# Shaping a minibinder for a mycobacterial oxidoreductase

The target is an oxidoreductase from Mycobacteriaceae, possibly a single domain of it. Its site spans several strands and their adjoining loops, where hydrophobic side chains lie among acidic ones.

Target sequence: MEADATPESVPVEKLHSGDPITDCGQRYIVLESKALSDCVVLELESRVDHHLQVIEKSFPAGYQVDRAHHRIL

Starting binder, 84 residues: MNRKGFNEMRDVVEGMARRRVPDISDGDLREVMDAFERLFRQLMRGLSDAEGNRRMAEIFNTILRIIQAIIDRIRRRVARAAAQ

Here is the predicted structure of the unmutated complex.
């Protein structure tokens, strides 16, 4: 299956709600982003074994995450 | 002193508390915000402004973990009371 979109490296400032990302091997959906003067705070959703988890994490400005895009055929 | 960073983080923490615990009481919200202020002061102690800025995301992650635990305890208490 070669139709999957290539993941792209995206700075956290460019993320939007709904973006699927991977950081340090963990998959998240971005729920909300808020840029502060010296960091970016993301509200992130992950799903493990049918449990939703929502956490807030802060990242240095310019921090790169992989935005994963792919189609399931 | 990084007053802008403090105020910005304070806004994030307050928003998180109100979002996670709708109708949070003034007393519970004050508990969360007082904990935030104490943690911020403790973790920023002894850092120059440049050191604080460089480590801001790391420091805020530590604060967020602790504050989220406090908010979660409040949320569970409120949810239990509503179920009775």
């Amino acid at each position: 299956m070669e139709a999957d979109a290539t993941p792209e490296s995206v700075p956290v400032e460019k993320l939007h709600s709904g973006d699927p990302i991977t950081d340090c091997g963990q998959r998240y959906i971005v729920l909300e982003s808020k840029a502060l003067s010296d960091c970016v705070v993301l509200e992130l959703e992950s799903r493990v074994d049918h449990h939703l988890q929502v956490i807030e994490k802060s990242f240095p400005a310019g921090y790169q995450v992989d935005r994963a895009h792919h189609r399931i055929l | 002193m990084n007053r802008k960073g403090f105020n910005e983080m304070r806004d994030v923490v307050e928003g998180m508390a109100r979002r996670r615990v709708p109708d949070i009481s003034d007393g519970d919200l004050r508990e969360v915000m007082d904990a935030f202020e104490r943690l911020f002061r403790q973790l920023m102690r002894g850092l120059s402004d440049a050191e604080g800025n460089r480590r801001m995301a790391e420091i805020f992650n530590t604060i967020l973990r602790i504050i989220q635990a406090i908010i979660d305890r409040i949320r569970r208490r409120v949810a239990r009371a509503a179920a009775q």

The binder faces the site with helices 1 and 3. On helix 1, E8 and V12 meet the target's L36–S37 loop segment, while R19 and R20 pair with its E56. Helix 3 follows the target from E56 to P60 and also reaches D38 and V41.

All structures and binding effects here are computed predictions, not laboratory measurements. Each step alters the current lead, meaning the best design so far, and every change is in the binder.

## K4R/D49E/Q68R

Any binding penalty from K4R/D49E/Q68R? None; the prediction is a bonus, and this becomes the current lead. On helix 3, Q68 hydrogen-bonds to the backbone of target E56, whereas R68 rests against target I55. R4 only grazes target S37, position 49 has no lasting contact, and binder A57 loses its backbone hydrogen bond to target S58. These contacts do not readily explain the gain.

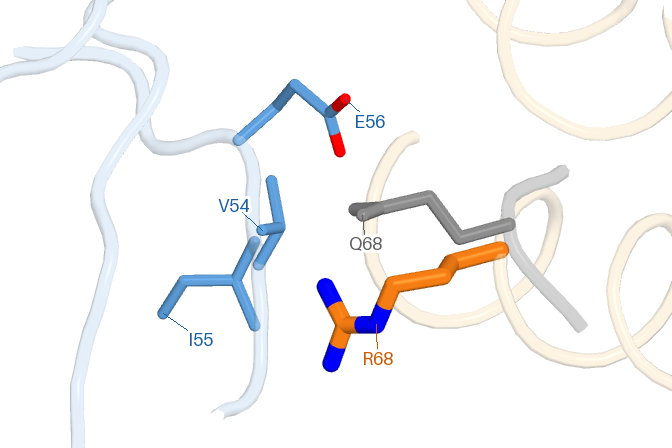
Q68R near target V54, I55 and E56, with the old side chain gray, the new one orange and target residues blue. The close-ups each come from a single predicted structure, whose polar contacts are dashed; the text follows the consensus of the predictions, so the two can differ.

## M16Y/R19N

Is M16Y/R19N an improvement over the current lead? No, predicted binding falls sharply, and the variant cannot be placed reliably. In the lead's helix 1, M16 lies against target E56, and R19 forms salt bridges with target E43 and E56. Short, neutral asparagine cannot replace that charge pairing, though the bulky tyrosine may share the blame.

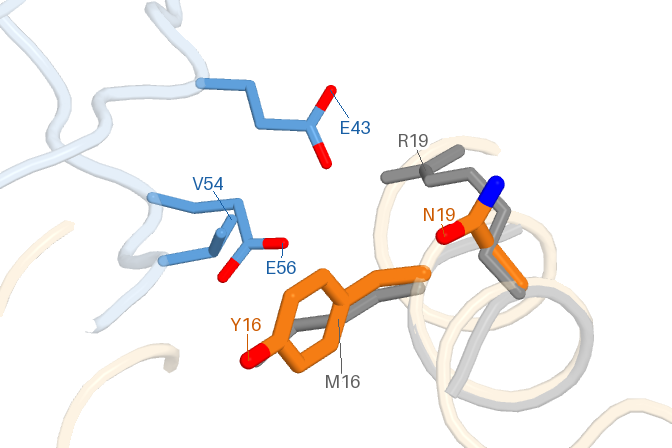
M16Y/R19N overlaid on the earlier design's pose, near target E43, V54 and E56.

## R20H/M56A

True or false: R20H/M56A would outperform the current lead. True, it is predicted to bind better, and both changes are kept. Binder H20 touches target V54 and hydrogen-bonds to E56, while A56 retains the contact with target D38. Binder R68 leaves target I55 and takes over R20's former bonds, a hydrogen bond to the V54 backbone and a salt bridge with E56. Binder M1 also reaches D38. The smaller histidine may make room for R68, but neither change is tested alone.

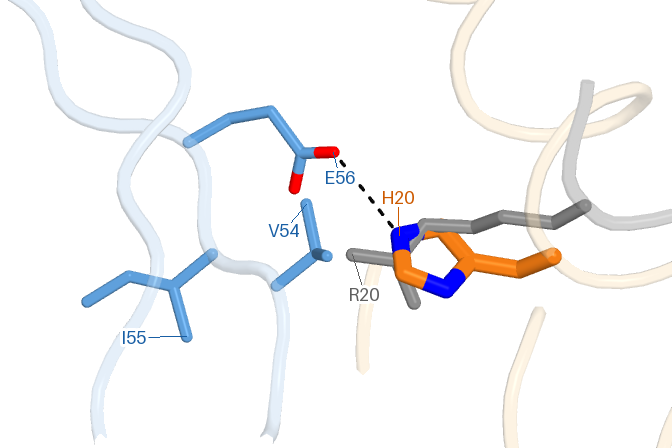
R20H beside target V54, I55 and E56.

## R4K/N61Y

Suppose someone swaps in R4K/N61Y: is that an upgrade for binding? No, it is a large predicted downgrade, with no dependable pose. R4K restores the starting lysine at a marginal contact with target S37. The likelier cause lies on helix 3, where N61 hydrogen-bonds to the backbone of target S58 in a space that may be too tight for tyrosine.

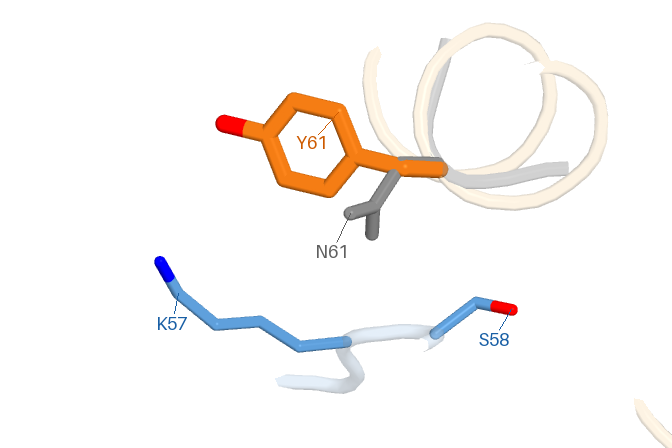
N61Y overlaid on the earlier design's pose, beside target K57 and S58.

## N53Y/F60Y

True or false: N53Y/F60Y weakens binding. True, the modelled binding is weaker. Binder position 53 touches target D38 either way, but Y60 lies against target L36 and C39 instead of F60's partners, V41 and S58. Binder M9 settles against L36, while M1 and A56 lose D38. The added hydroxyl may push the ring out of a better-fitting spot.

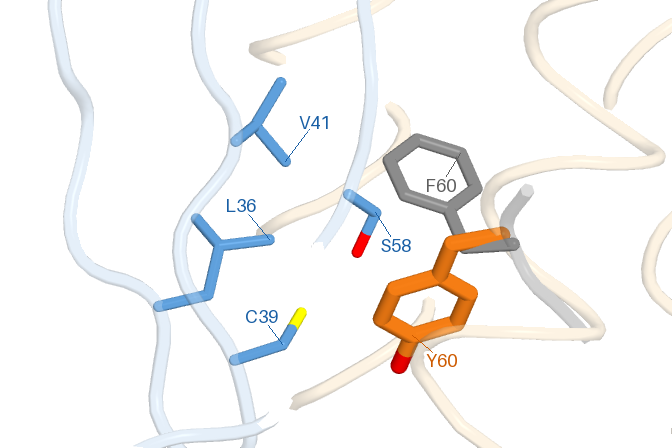
F60Y among target L36, C39, V41 and S58.

## E8D/M9L/A57S

Does E8D/M9L/A57S carry a binding penalty? Yes, a heavy one is predicted. Binder E8 hydrogen-bonds to the backbone and side chain of target S37, whereas D8, one carbon shorter, keeps only the contact with L36. Binder position 9 stays marginal, V12 loses target L36, and M1 and A56 lose D38. A looser hold on this loop probably outweighs the gains, which include a hydrogen bond from S57 to the backbone of target S58.

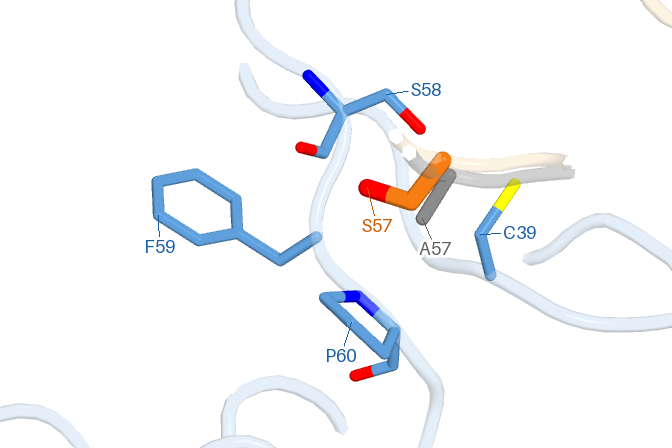
A57S near target C39, S58, F59 and P60.

## V12F/H20V/N61T

Does V12F/H20V/N61T improve on the current lead? No, it is a major setback in predicted binding, and no convincing complex emerges. In the lead, V12 meets target L36, H20 hydrogen-bonds to target E56, and N61 to the S58 backbone. Phenylalanine may crowd the loop, valine's side chain cannot hydrogen-bond, and threonine may lack the reach. Any of these could be responsible.

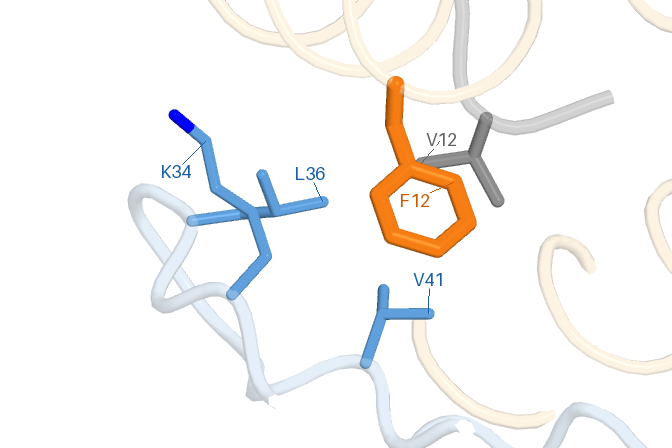
V12F near target K34, L36 and V41.

## R4Y/F60Y

True or false: R4Y/F60Y would beat the current lead at binding. False, it is expected to underperform badly. Binder Y4, like R4, only brushes target S37. Y60 again trades target V41 and S58 for L36 and C39, and M1 and A56 again lose D38. Binder R19 also swaps target E56 for E32. The recurring shift suggests that tyrosine suits position 60 poorly.

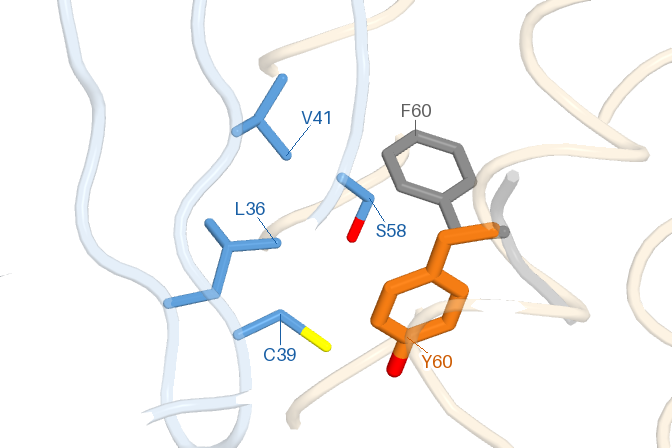
F60Y with target L36, C39, V41 and S58.

## M1H/M9Y/F60H

Suppose M1H/M9Y/F60H goes in: would binding get an upgrade? No, the prediction is a steep downgrade, with the binder's placement uncertain. In the lead, M1 touches target D38 from a loop, M9 skims L36 and C39, and F60 covers V41 and S58. Polar histidine is plausibly a poor partner for V41, though the other changes may contribute.

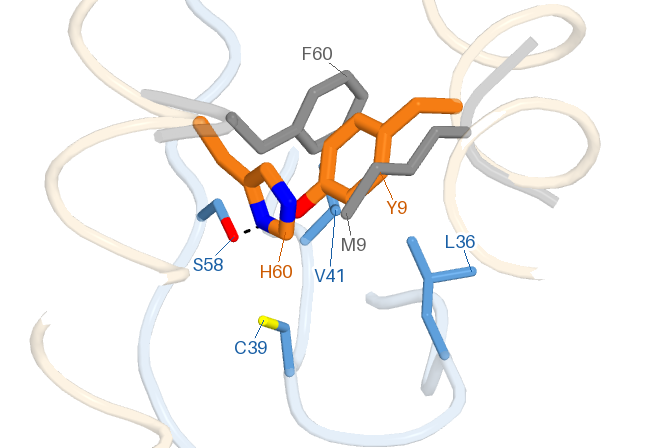
M9Y/F60H near target L36, C39, V41 and S58.

## R4L/N53A/N61Y

True or false: R4L/N53A/N61Y makes a weaker binder. True, it is computed to be far weaker and has no trustworthy pose. The lead's R4 hardly reaches target S37, and N53A trims a helix 3 side chain near target D38. N61Y now fares badly with different companions, strengthening the suspicion that asparagine's fit against the target's S58 backbone matters.

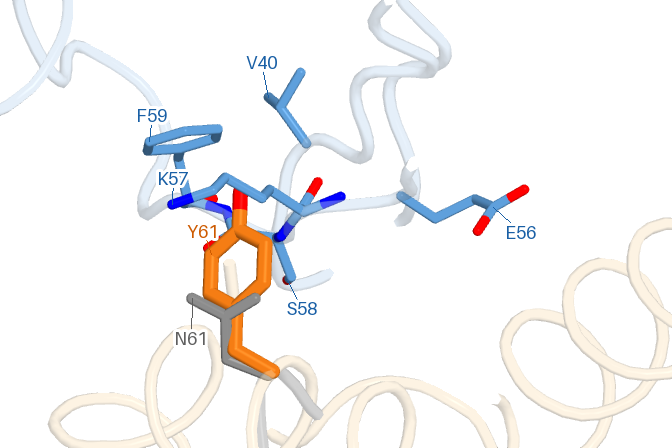
N61Y overlaid on the earlier design's pose, near target V40 and E56 through F59.

## E8V/F60N

Any cost to binding from E8V/F60N? Yes, a large predicted cost, and the binding arrangement is left unresolved. Valine cannot supply E8's hydrogen bonds to target S37, and asparagine offers target V41 little of F60's hydrophobic surface. Both changes seem mismatched to the surfaces they would face.

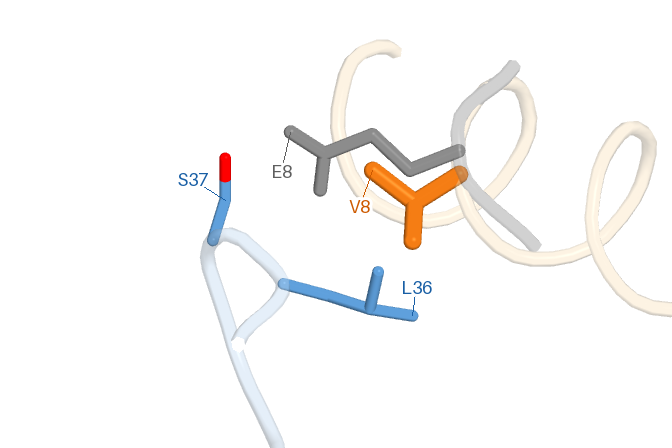
E8V overlaid on the earlier design's pose, beside target L36 and S37.

## V12Y/L64Y/R68Y

Is V12Y/L64Y/R68Y an advance on the current lead? No, modelled binding is much worse, without a credible pose. In the lead, V12 touches target L36, L64 lies along E56 and K57, and R68 bonds to E56 and the V54 backbone. The tyrosines add bulk at 12 and 64 and remove a positive charge at 68, and either effect could hurt.

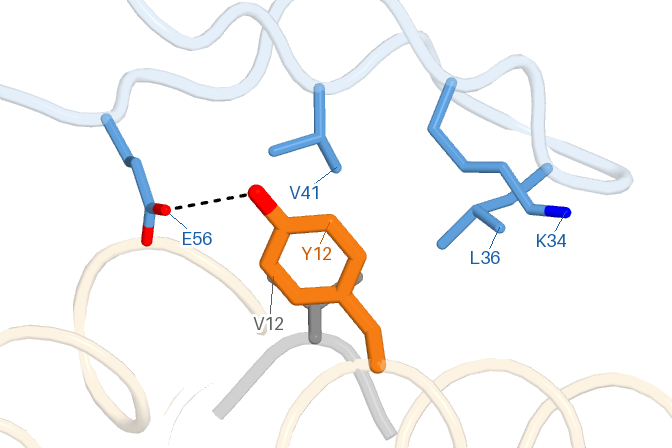
V12Y near target K34, L36, V41 and E56.

## H20R/A56Q/F60L

True or false: H20R/A56Q/F60L would outperform the current lead. False, it is predicted to fall far short. Binder R20 regains its bonds to target V54 and E56, and Q56 still touches D38. However, the smaller L60 keeps target S58 but loses V41, and binder E8 loses its hydrogen bonds to S37. New contacts, including binder V12 with target K34 and N53 with P60, apparently do not compensate.

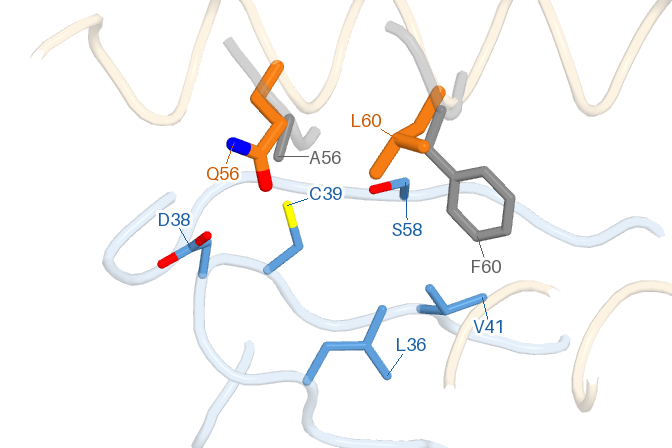
A56Q/F60L near target L36, D38, C39, V41 and S58.

## R4L/R19H/A56R

Suppose the binder takes on R4L/R19H/A56R: is that an upgrade? No, a severe downgrade in binding is predicted, with no clear placement on the target. Position 4 is peripheral, but histidine, shorter and mostly neutral, is unlikely to keep R19's salt bridges to target E43 and E56. Arginine at 56 might seem to suit target D38, yet it does not rescue this combination.

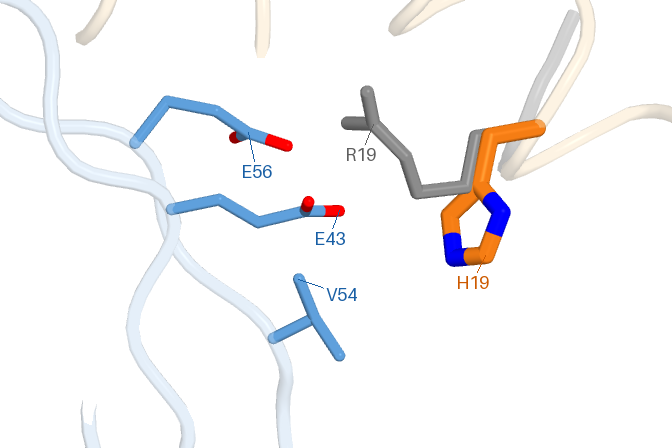
R19H overlaid on the earlier design's pose, near target E43, V54 and E56.

## M1E/E8I/M16K

True or false: M1E/E8I/M16K weakens the hold on the target. True, predicted binding drops greatly, and no reliable complex forms. Isoleucine cannot make E8's hydrogen bonds to target S37, and E1 may repel target D38, which M1 touches. Lysine at 16 could in principle pair with M16's neighbor, target E56, but its effect cannot be separated out.

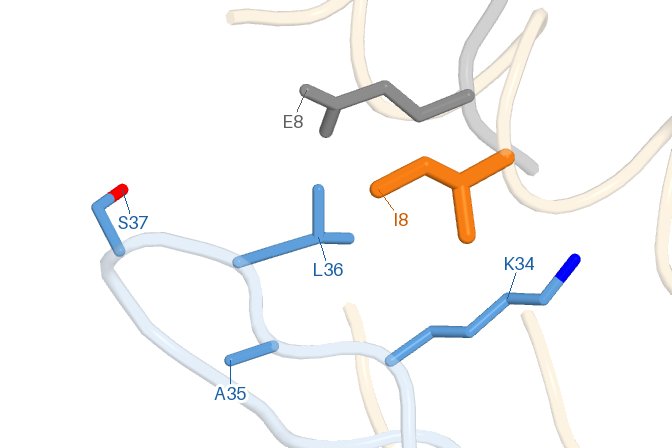
E8I beside target K34, A35, L36 and S37.

## D34N/F60L/L64F

Any binding penalty from D34N/F60L/L64F? None; a gain is predicted, and all three changes are kept. Binder L60 again gives up target V41, but F64, one helical turn away, now covers it while still lying along E56 and K57. That handover may explain why F60L is tolerated here. Binder A56 gains target C39, although M1 loses D38 and R68 loses its salt bridge to E56. N34, on helix 2, makes no persistent target contact.

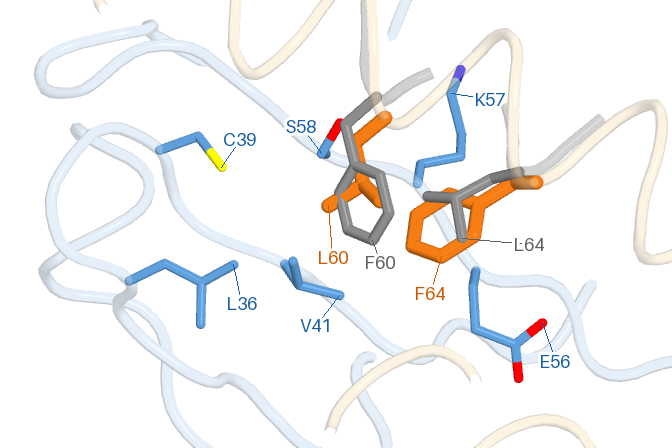
F60L/L64F near target L36, C39, V41, E56, K57 and S58.

## What the target wants

The best design overall combines K4R/D49E/Q68R, R20H/M56A and D34N/F60L/L64F. It is predicted to bind far better than the start, with a confidently modelled interface.

Final sequence: MNRRGFNEMRDVVEGMARRHVPDISDGDLREVMNAFERLFRQLMRGLSEAEGNRRAAEILNTIFRIIRAIIDRIRRRVARAAAQ

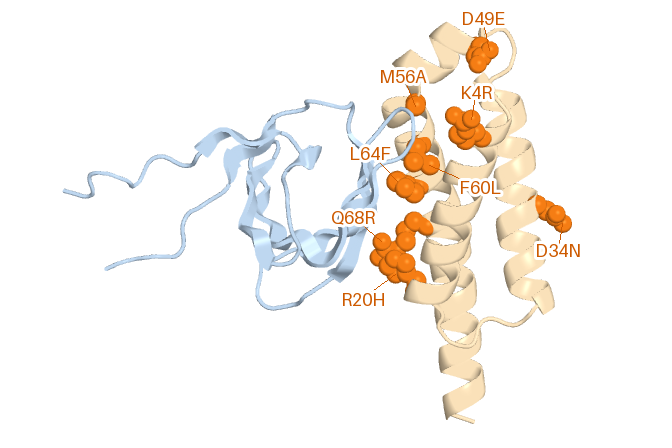
The final complex, with the target pale blue, the binder pale orange and side chains that differ from the start as orange spheres.

Because the changes come in groups, preferences at single positions are inferences. On helix 1, the predictions favor glutamate at 8 to hydrogen-bond with target S37, a compact hydrophobic residue at 12 against L36 and V41, and methionine at 16 against E56. They also favor arginine at 19, among the target's acidic E32, E43 and E56, and histidine at 20, beside V54 and E56.

On helix 3, they favor alanines at 56 and 57, close against the target's D38–C39 and S58–P60 stretches. Asparagine at 61 and arginine at 68 bond to the target backbone at S58 and V54, respectively. Positions 60 and 64 do best as a hydrophobic pair with a phenylalanine covering target V41, preferably L60 with F64.

The predictions disfavor combinations that shorten or remove the binder's acid at 8, take away the charge at 19, put aromatic rings at 12 or 61, add polarity at 60, or leave target V41 uncovered.